Antibody variants against a DUF427 domain-containing protein

The target is a DUF427 domain-containing protein from Actinomycetota, and the sequence used here may be a single domain of it. The site spans loops, strands and a helical stretch, and mixes aromatic and aliphatic side chains with charged ones.

Target sequence: MTKAVFDGVVLAESDDVKVVEGMTYFPLESLTEGVLLDSPTTSRCVWKGKARYWHVQGKSEIATDAAFAYEKPWPLARRLVSDRVAFWQGVEVVED

The binder is an antibody Fv with a heavy and a light chain, starting from this sequence: VH: QITLKESGPTLVKPTQTLTLTCTVSGFSLTQYEVHWIRQPPGKALEWLGVISSDGIIEYNAAFMSRLTITKDNSKNQVVLTMNNMDPVDTATYYCARDGTRFDPRSYWGQGTLVTVSS VL: DIQMTQSPSSLSASVGDRVTITCKASQDIDSFLAWYQQKPGKAPKLLIYDTSTRATGVPDRFSGSGYGTDFTFTISSLQPEDIATYFCQQLNSLPYTFGQGTKLEIK

Folding the sequences together gives this model.
């Protein structure tokens, strides 16, 4: 069981994660409700496509642009990252 | 420091099997895919295939009947095997890793020229 | 397979010149196009990905534009160290395919 945790909030928990480039991708259905806040931030990857970002809501803090996903991934990334979200920027990923 | 290095024979006779090893350093094969690409002298690059972080392989259909890509995560090695070599297969063979959204540059081995001749 | 056709196949220009290379795809590839520089005896180096985004450490004089089937690569002011062969690559569909290259020479 893998969990993503920030500021005392479990953001996602799943046995079905993918690890790509050191980032753990959680199924969208494993997200805790209300933890993602809209952000205009995007970035481009050389092989996965365009990443969309969200701010992450903790109990008392917000982690800026700490979640991201590839909503229309390119050919080689589709099996790995489709319908998944990853966390960084102060989000802790732990395994039990 | 991320590196990839191709090793193997530089001269192969027609009909023989080519085996090349890509040894990687500075990253884990469980987290990154590795491509094989070749370049015949004076010609365009040809994408041969890729082995993904989870071990799934995609081959260029033009080569898949005689091409096998495997890896050993613990040895940091990706292996290309190509059967039934022909003089037209003479090329510099590269292994490469893609960049990321945090490090958008490409990482290629130095390449190894494989000559196929009698 | 998607065929990538570059123009011109070779080009000679002076230091300081604006250089333009084009790449045409046989099918719509959206923005999924990269440009590489290859110097003799060396592996290709990624310059531009996703049509117009510069890779890490690539000088501002290198740029790209286009969409769909017609793409352009530009060096705004040619430098002596830019002597190389330049390739486009489509990343829209497997197998990934490359243009035949444009050899760029000074003078």
């Amino acid at each position: 069981m893998t969990k993503a945790v920030f500021d005392g909030v479990v953001l996602a928990e799943s046995d079905d994660v993918k690890v790509v480039e050191g980032m753990t991708y959680f199924p969208l259905e494993s997200l805790t409700e209300g933890v993602l806040l809209d952000s205009p931030t995007t970035s481009r990857c050389v092989w996965k496509g365009k990443a969309r970002y969200w701010h992450v809501q903790g109990k008392s803090e917000i982690a800026t642009d700490a979640a991201f996903a590839y909503e229309k991934p390119w050919p080689l990334a589709r099996r790995l990252v489709s319908d998944r979200v990853a966390f960084w920027q102060g989000v802790e990923v732990v395994e039990d | 420091q991320i590196t990839l290095k191709e090793s193997g024979p530089t001269l192969v006779k027609p009909t023989q099997t080519l085996t090349l090893t890509c040894t990687v350093s500075g990253f884990s094969l469980t987290q990154y895919e590795v491509h094989w690409i070749r370049q015949p002298p004076g010609k365009a690059l040809e994408w041969l295939g890729v082995i993904s972080s989870d071990g799934i392989i995609e081959y260029n259909a033009a080569f898949m009947s005689r091409l096998t890509i495997t890896k050993d995560n613990s040895k940091n090695q990706v292996v290309l095997t190509m059967n039934n070599m022909d003089p037209v297969d003479t090329a510099t063979y590269y292994c490469a890793r893609d960049g990321t959204r945090f490090d958008p540059r490409s990482y290629w081995g130095q390449g190894t020229l494989v000559t196929v001749s009698s | 397979d998607i065929q990538m056709t570059q123009s011109p196949s070779s080009l000679s220009a002076s230091v300081g010149d604006r250089v333009t290379i084009t790449c045409k795809a046989s099918q719509d590839i959206d923005s999924f196009l990269a440009w590489y520089q290859q110097k003799p005896g060396k592996a290709p180096k990624l310059l531009i990905y996703d049509t117009s985004t510069r890779a890490t450490g690539v000088p501002d004089r290198f740029s790209g534009s286009g969409y769909g089937t017609d793409f352009t690569f530009t060096i705004s002011s040619l430098q002596p160290e830019d002597i190389a062969t330049y390739f486009c690559q489509q990343l829209n569909s497997l197998p990934y395919t490359f243009g035949q290259g444009t050899k760029l020479e000074i003078k």

Every structure and outcome here is a computer prediction, not a laboratory measurement. Numbering runs sequentially along each chain and follows no antibody scheme. Binder residues are marked heavy or light, and all others belong to the target.

Is heavy Asp98Leu predicted to improve on the starting design's binding? No, it makes it much worse. Heavy Asp98, in CDR-H3, rests against target Trp47, whereas the leucine mutant cannot be placed reliably on the target. The aspartate may help shape its loop in a way a nonpolar side chain cannot.

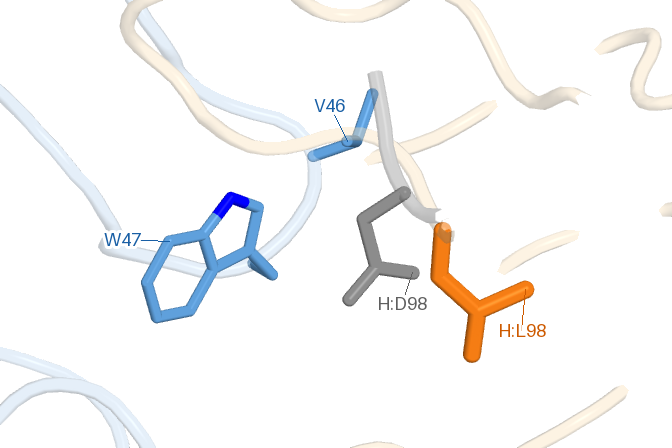
Heavy Asp98Leu is laid onto the earlier pose near target Val46 and Trp47, with the old side chain gray, the new one orange and target residues blue. Each close-up shows one of several predicted models, with close polar atoms joined by dashes; the text counts only contacts that most of the models share.

Up, down or flat: where does predicted binding go with heavy Gly99Ile? Sharply down. This CDR-H3 glycine makes a backbone hydrogen bond to target Trp47, and with isoleucine no dependable complex emerges. A branched side chain probably crowds the approach or restricts the backbone.

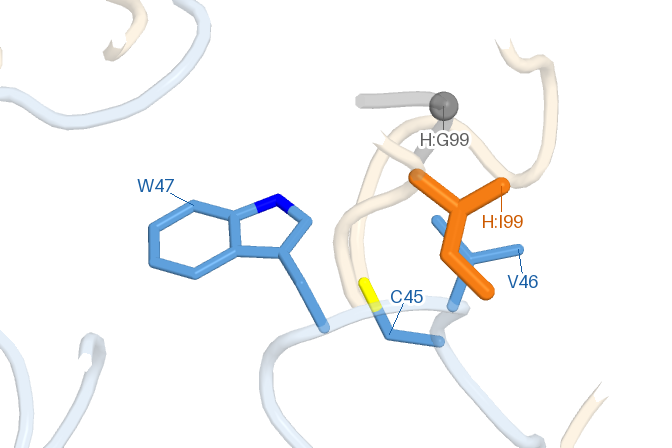
Heavy Gly99Ile is overlaid on the earlier pose beside target Cys45, Val46 and Trp47.

Would heavy Gly99Phe help or hurt the modelled interaction? It hurts badly. The binding arrangement, which includes the glycine's bond to target Trp47, again becomes uncertain. Two differently shaped replacements fare alike, suggesting that the loop needs glycine's small size or flexibility.

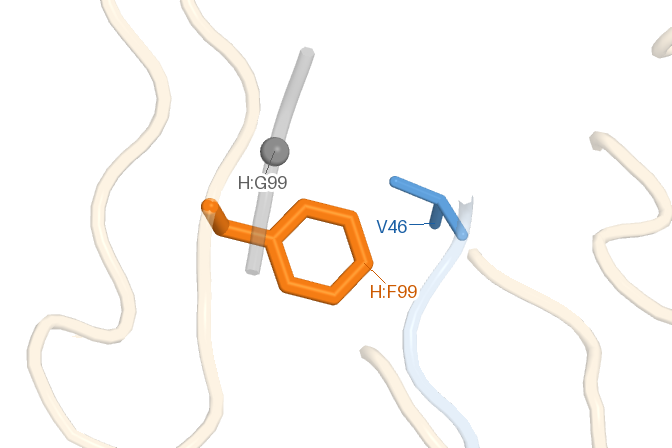
Heavy Gly99Phe is shown with target Val46.

Is the light Phe32Trp mutant expected to hold the target as well as before? No, it holds less well. Light Phe32, in CDR-L1, lies against target Trp74, but the mutant has no well-defined placement. The larger double ring may be too bulky for this spot.

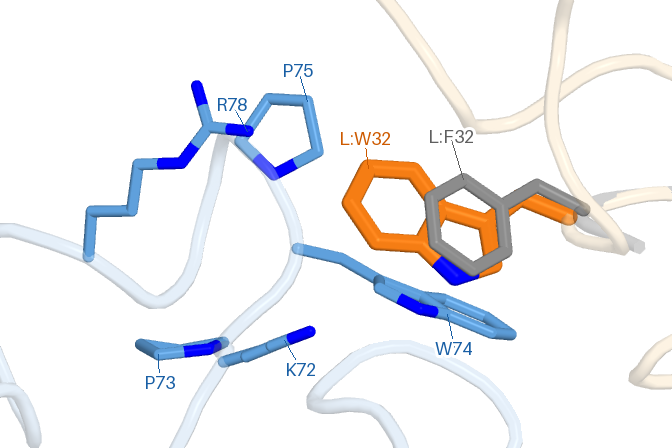
Light Phe32Trp is shown among target Lys72, Pro73, Trp74, Pro75 and Arg78.

Following light Tyr96Arg, how does the binder compare with the best design so far? It is predicted to bind worse. The CDR-L3 tyrosine contacts target Leu76, and with arginine the docking is uncertain. A positive charge is plausibly a poor substitute for a ring beside a nonpolar leucine.

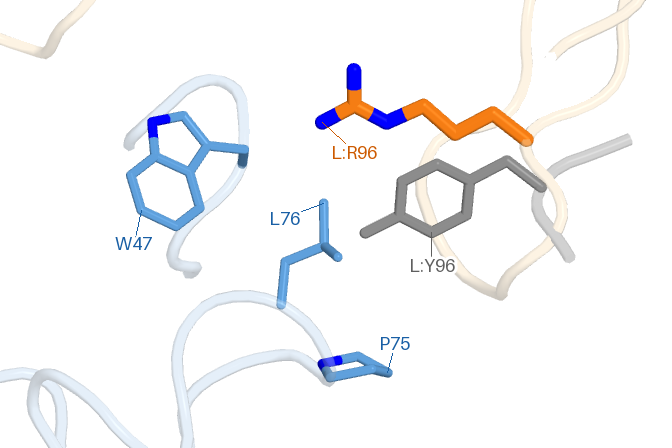
Light Tyr96Arg is shown near target Trp47, Pro75 and Leu76.

Which is predicted to bind more tightly, the mutant combining heavy Asp54Trp/Gly99Ile with light Phe32His, or the best design so far? The best design so far, still the starting one, by a wide margin. The original residues supply a salt bridge to target Arg79, a backbone hydrogen bond to Trp47 and packing against Trp74, respectively, while the mutant yields no trustworthy complex. Heavy Gly99Ile is very damaging alone, so the effects of the other two changes cannot be read here.

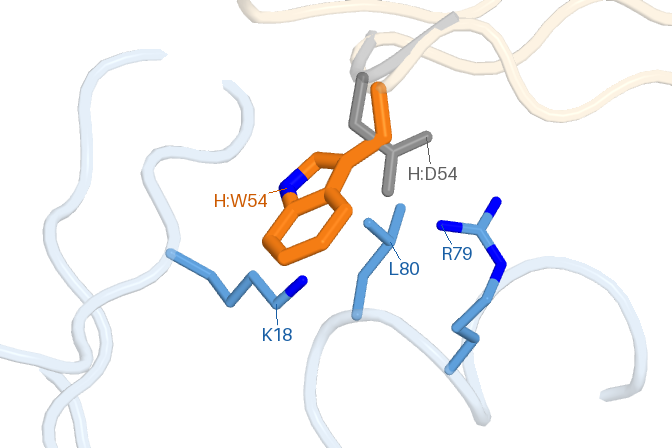
Heavy Asp54Trp is superimposed on the earlier pose with target Lys18, Arg79 and Leu80.

Does heavy Thr100Asn improve predicted binding? No, it is roughly neutral, and threonine stays. Both residues sit against target Glu21 from CDR-H3, so one small polar side chain seems to serve as well as the other.

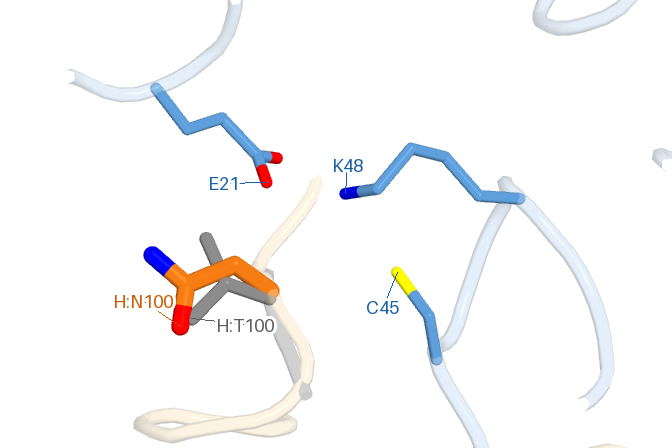
Heavy Thr100Asn is shown with target Glu21, Cys45 and Lys48.

Does computed binding go up, go down or stay flat with heavy Ser52Tyr/Ser53Asn/Ile56Val? It goes up, and this CDR-H2 mutant becomes the best design so far. Heavy Ser52 hydrogen-bonds to target Arg79, whereas the tyrosine bonds to the backbone of Leu76 and lies against Leu76, Arg79 and Leu80. Heavy Ser53 only grazes target Val19 and Leu80, while the asparagine hydrogen-bonds to the Val19 backbone.

Heavy Val56 keeps the isoleucine's contact with target Arg79, although heavy Val50 loses touch with Leu76. Broader packing and new bonds to the target's backbone probably account for the gain, but no single change can take the credit.

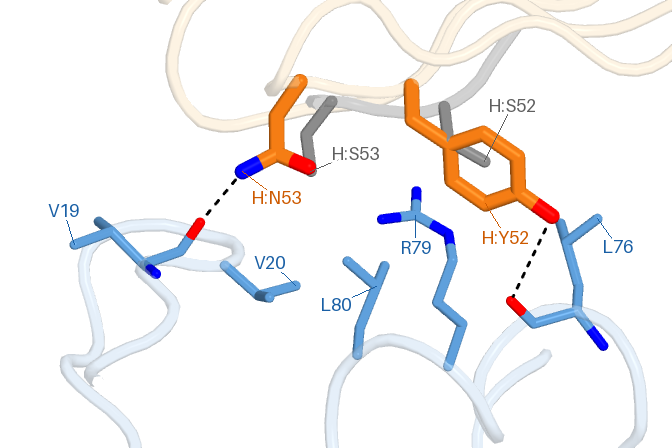
Heavy Ser52Tyr/Ser53Asn is shown with target Val19, Val20, Leu76, Arg79 and Leu80.

Does the light Phe32Val mutant still hold the target as well in the prediction? Yes, and far better, so the change is carried forward. Valine contacts target Trp74 as phenylalanine does, and heavy Val50 regains its contact with Leu76. A smaller aliphatic side chain may let the surfaces settle together, though the contacts hardly explain so large a gain.

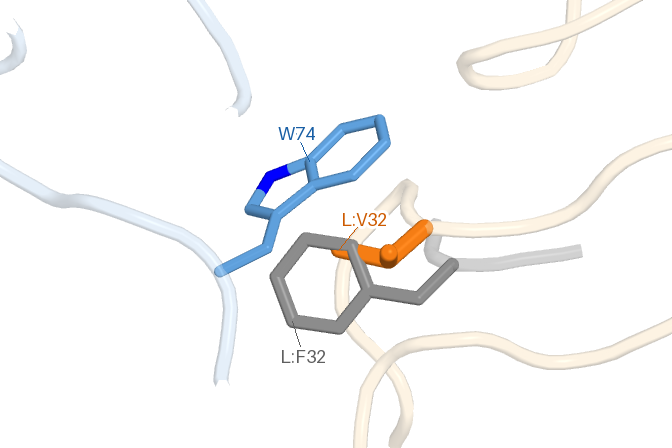
Light Phe32Val is shown beside target Trp74.

After light Asp50Ser, how does the binder compare with the best design so far? Its predicted binding is far worse. Light Asp50, in CDR-L2, forms a salt bridge with target Arg44 and presses against both Arg44 and Trp74. Serine keeps the Trp74 contact but offers Arg44 only a hydrogen bond, and heavy Val50 parts from Leu76. A neutral hydroxyl apparently cannot replace the charge pairing.

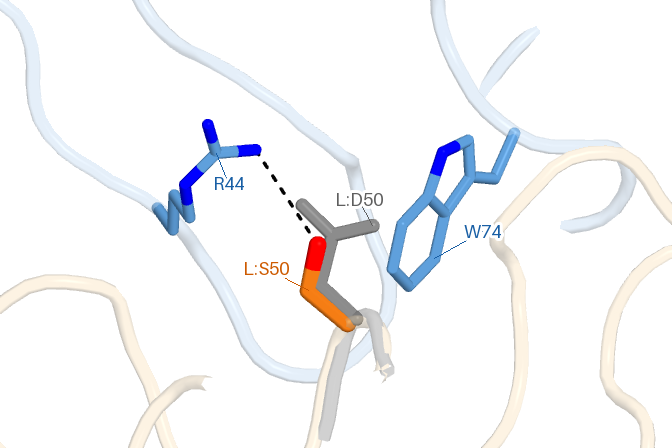
Light Asp50Ser is shown with target Arg44 and Trp74.

Compare the light Tyr49His mutant with the best design so far: which is expected to bind more tightly? The best design so far. This framework tyrosine hydrogen-bonds to the backbone of target Arg44 and covers Arg44, Cys45 and Val46. Histidine loses the bond and the Cys45 contact, probably because it has a shorter reach.

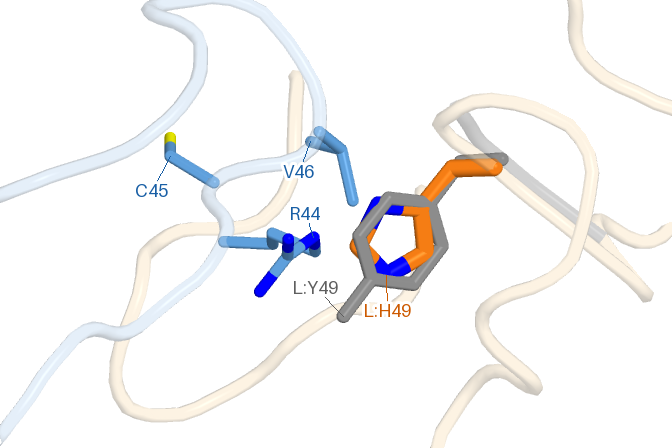
Light Tyr49His is shown alongside target Arg44, Cys45 and Val46.

Does heavy Asp54Ser improve modelled binding? No, it makes it much worse. The CDR-H2 aspartate forms a salt bridge with target Arg79, while serine makes no lasting contact, and heavy Val56 also loses Arg79. Heavy Glu58 picks up a salt bridge to Arg79 and contact with Leu76, and light Leu94 gains contact with Pro75, yet these do not compensate. Where the arginine's partner sits seems to matter.

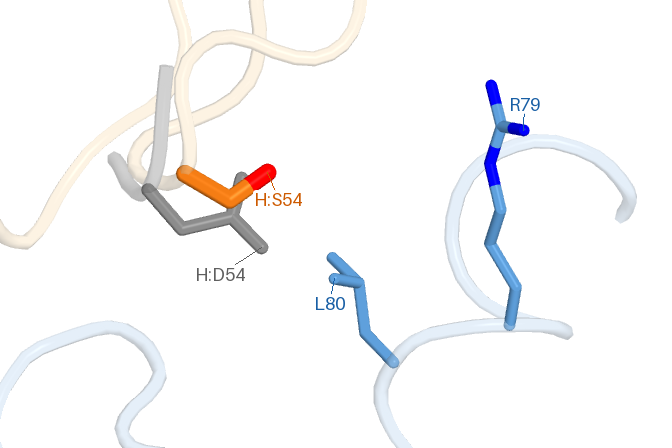
Heavy Asp54Ser is shown near target Arg79 and Leu80.

Up, down or flat: how does heavy Glu33Leu affect predicted binding? Up, and the change is kept. Heavy Glu33, in CDR-H1, touches target Trp47 but lies close to the like charge of Glu21. Leucine preserves the Trp47 contact and presumably relieves the repulsion. Heavy Gln31 also gains hydrogen bonds to the backbone of target Glu21 and Gly22, and heavy Tyr52 gains packing against Arg79.

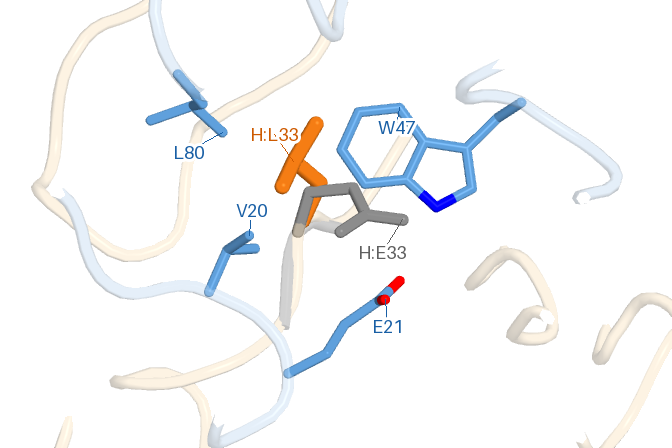
Heavy Glu33Leu is shown among target Val20, Glu21, Trp47 and Leu80.

Would light Val32Ile help or hurt the computed interaction? Neither, really, so valine stays. Both side chains meet target Trp74, and the position seems to accommodate one more carbon. Heavy Gln31 loses a hydrogen bond to the Glu21 backbone at no evident cost.

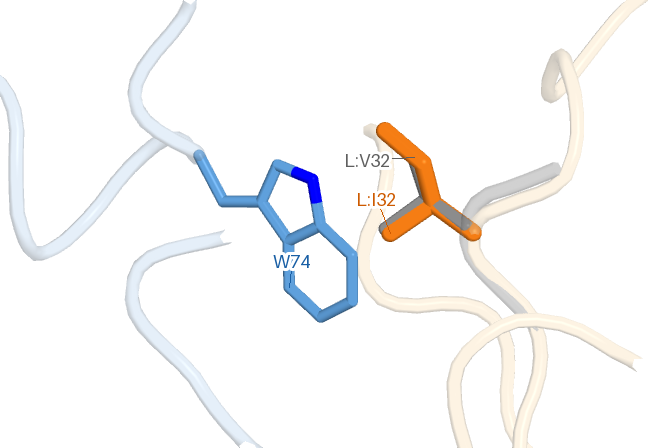
Light Val32Ile is shown next to target Trp74.

Is the heavy Phe102Met mutant predicted to hold on as well as before? Yes, about as well, and phenylalanine is retained. Either CDR-H3 residue leans on target Trp88, suggesting that a sizeable nonpolar group suffices without a ring. Heavy Gly99 recovers its backbone hydrogen bond to Trp47, absent from the best design so far, with no clear benefit.

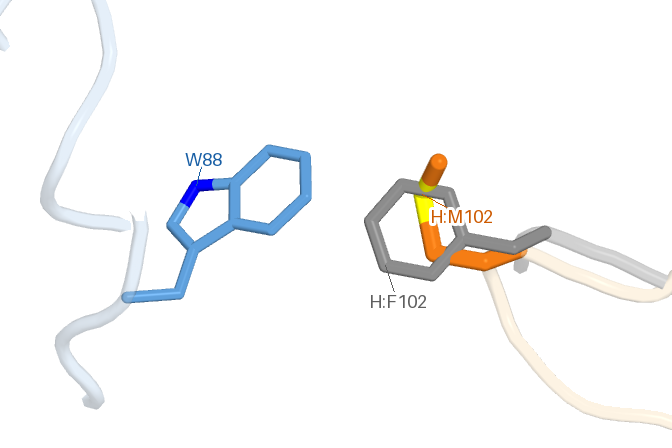
Heavy Phe102Met is shown with target Trp88.

Following light Asn92Trp, how does the binder compare with the best design so far? It is predicted to bind comparably, and the change is not kept. Asparagine and tryptophan alike only brush target Pro75 and Arg78 from CDR-L3, so the added bulk appears to find little to engage.

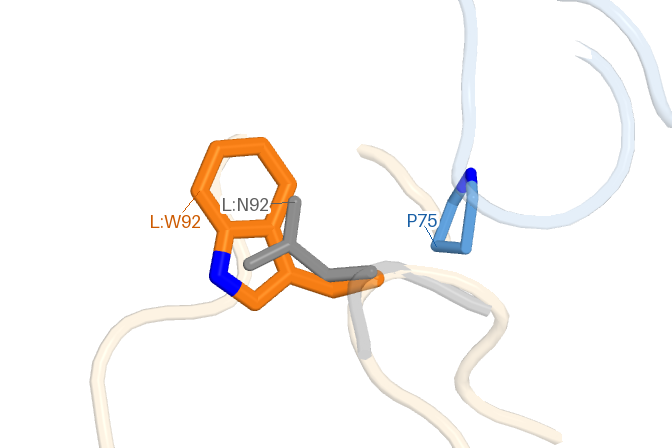
Light Asn92Trp is shown near target Pro75.

The best design overall carries heavy Glu33Leu/Ser52Tyr/Ser53Asn/Ile56Val and light Phe32Val. It is predicted to bind far better than the start, and its interface is modelled with confidence.

Its sequence is: VH: QITLKESGPTLVKPTQTLTLTCTVSGFSLTQYLVHWIRQPPGKALEWLGVIYNDGVIEYNAAFMSRLTITKDNSKNQVVLTMNNMDPVDTATYYCARDGTRFDPRSYWGQGTLVTVSS VL: DIQMTQSPSSLSASVGDRVTITCKASQDIDSVLAWYQQKPGKAPKLLIYDTSTRATGVPDRFSGSGYGTDFTFTISSLQPEDIATYFCQQLNSLPYTFGQGTKLEIK

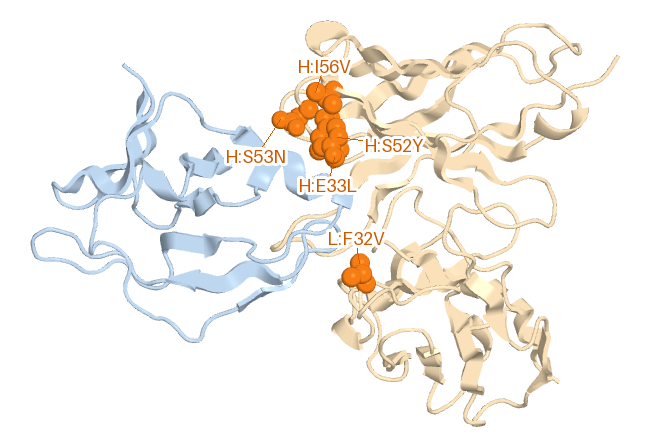
The whole final complex is shown with the target pale blue, the binder pale orange and the side chains that differ from the start as orange spheres.

Against this target, the predictions favor aspartates at light 50 and heavy 54, paired with target Arg44 and Arg79. They favor a compact aliphatic residue, valine or isoleucine, at light 32 against Trp74, and leucine over glutamate at heavy 33 against Trp47. Tyrosines suit light 49, along target Arg44 to Val46, and light 96, beside Leu76. Heavy Tyr52, Asn53 and Val56 are favored as a group, covering the target's helical stretch and bonding to its backbone.

The predictions also favor leaving heavy Asp98 and Gly99 alone, while tolerating asparagine at heavy 100, methionine at heavy 102 and tryptophan at light 92. They argue against bulky nonpolar residues at heavy 98 and 99, large rings at light 32, arginine at light 96, histidine at light 49, a negative charge near target Glu21, and serine in place of either salt-bridging aspartate.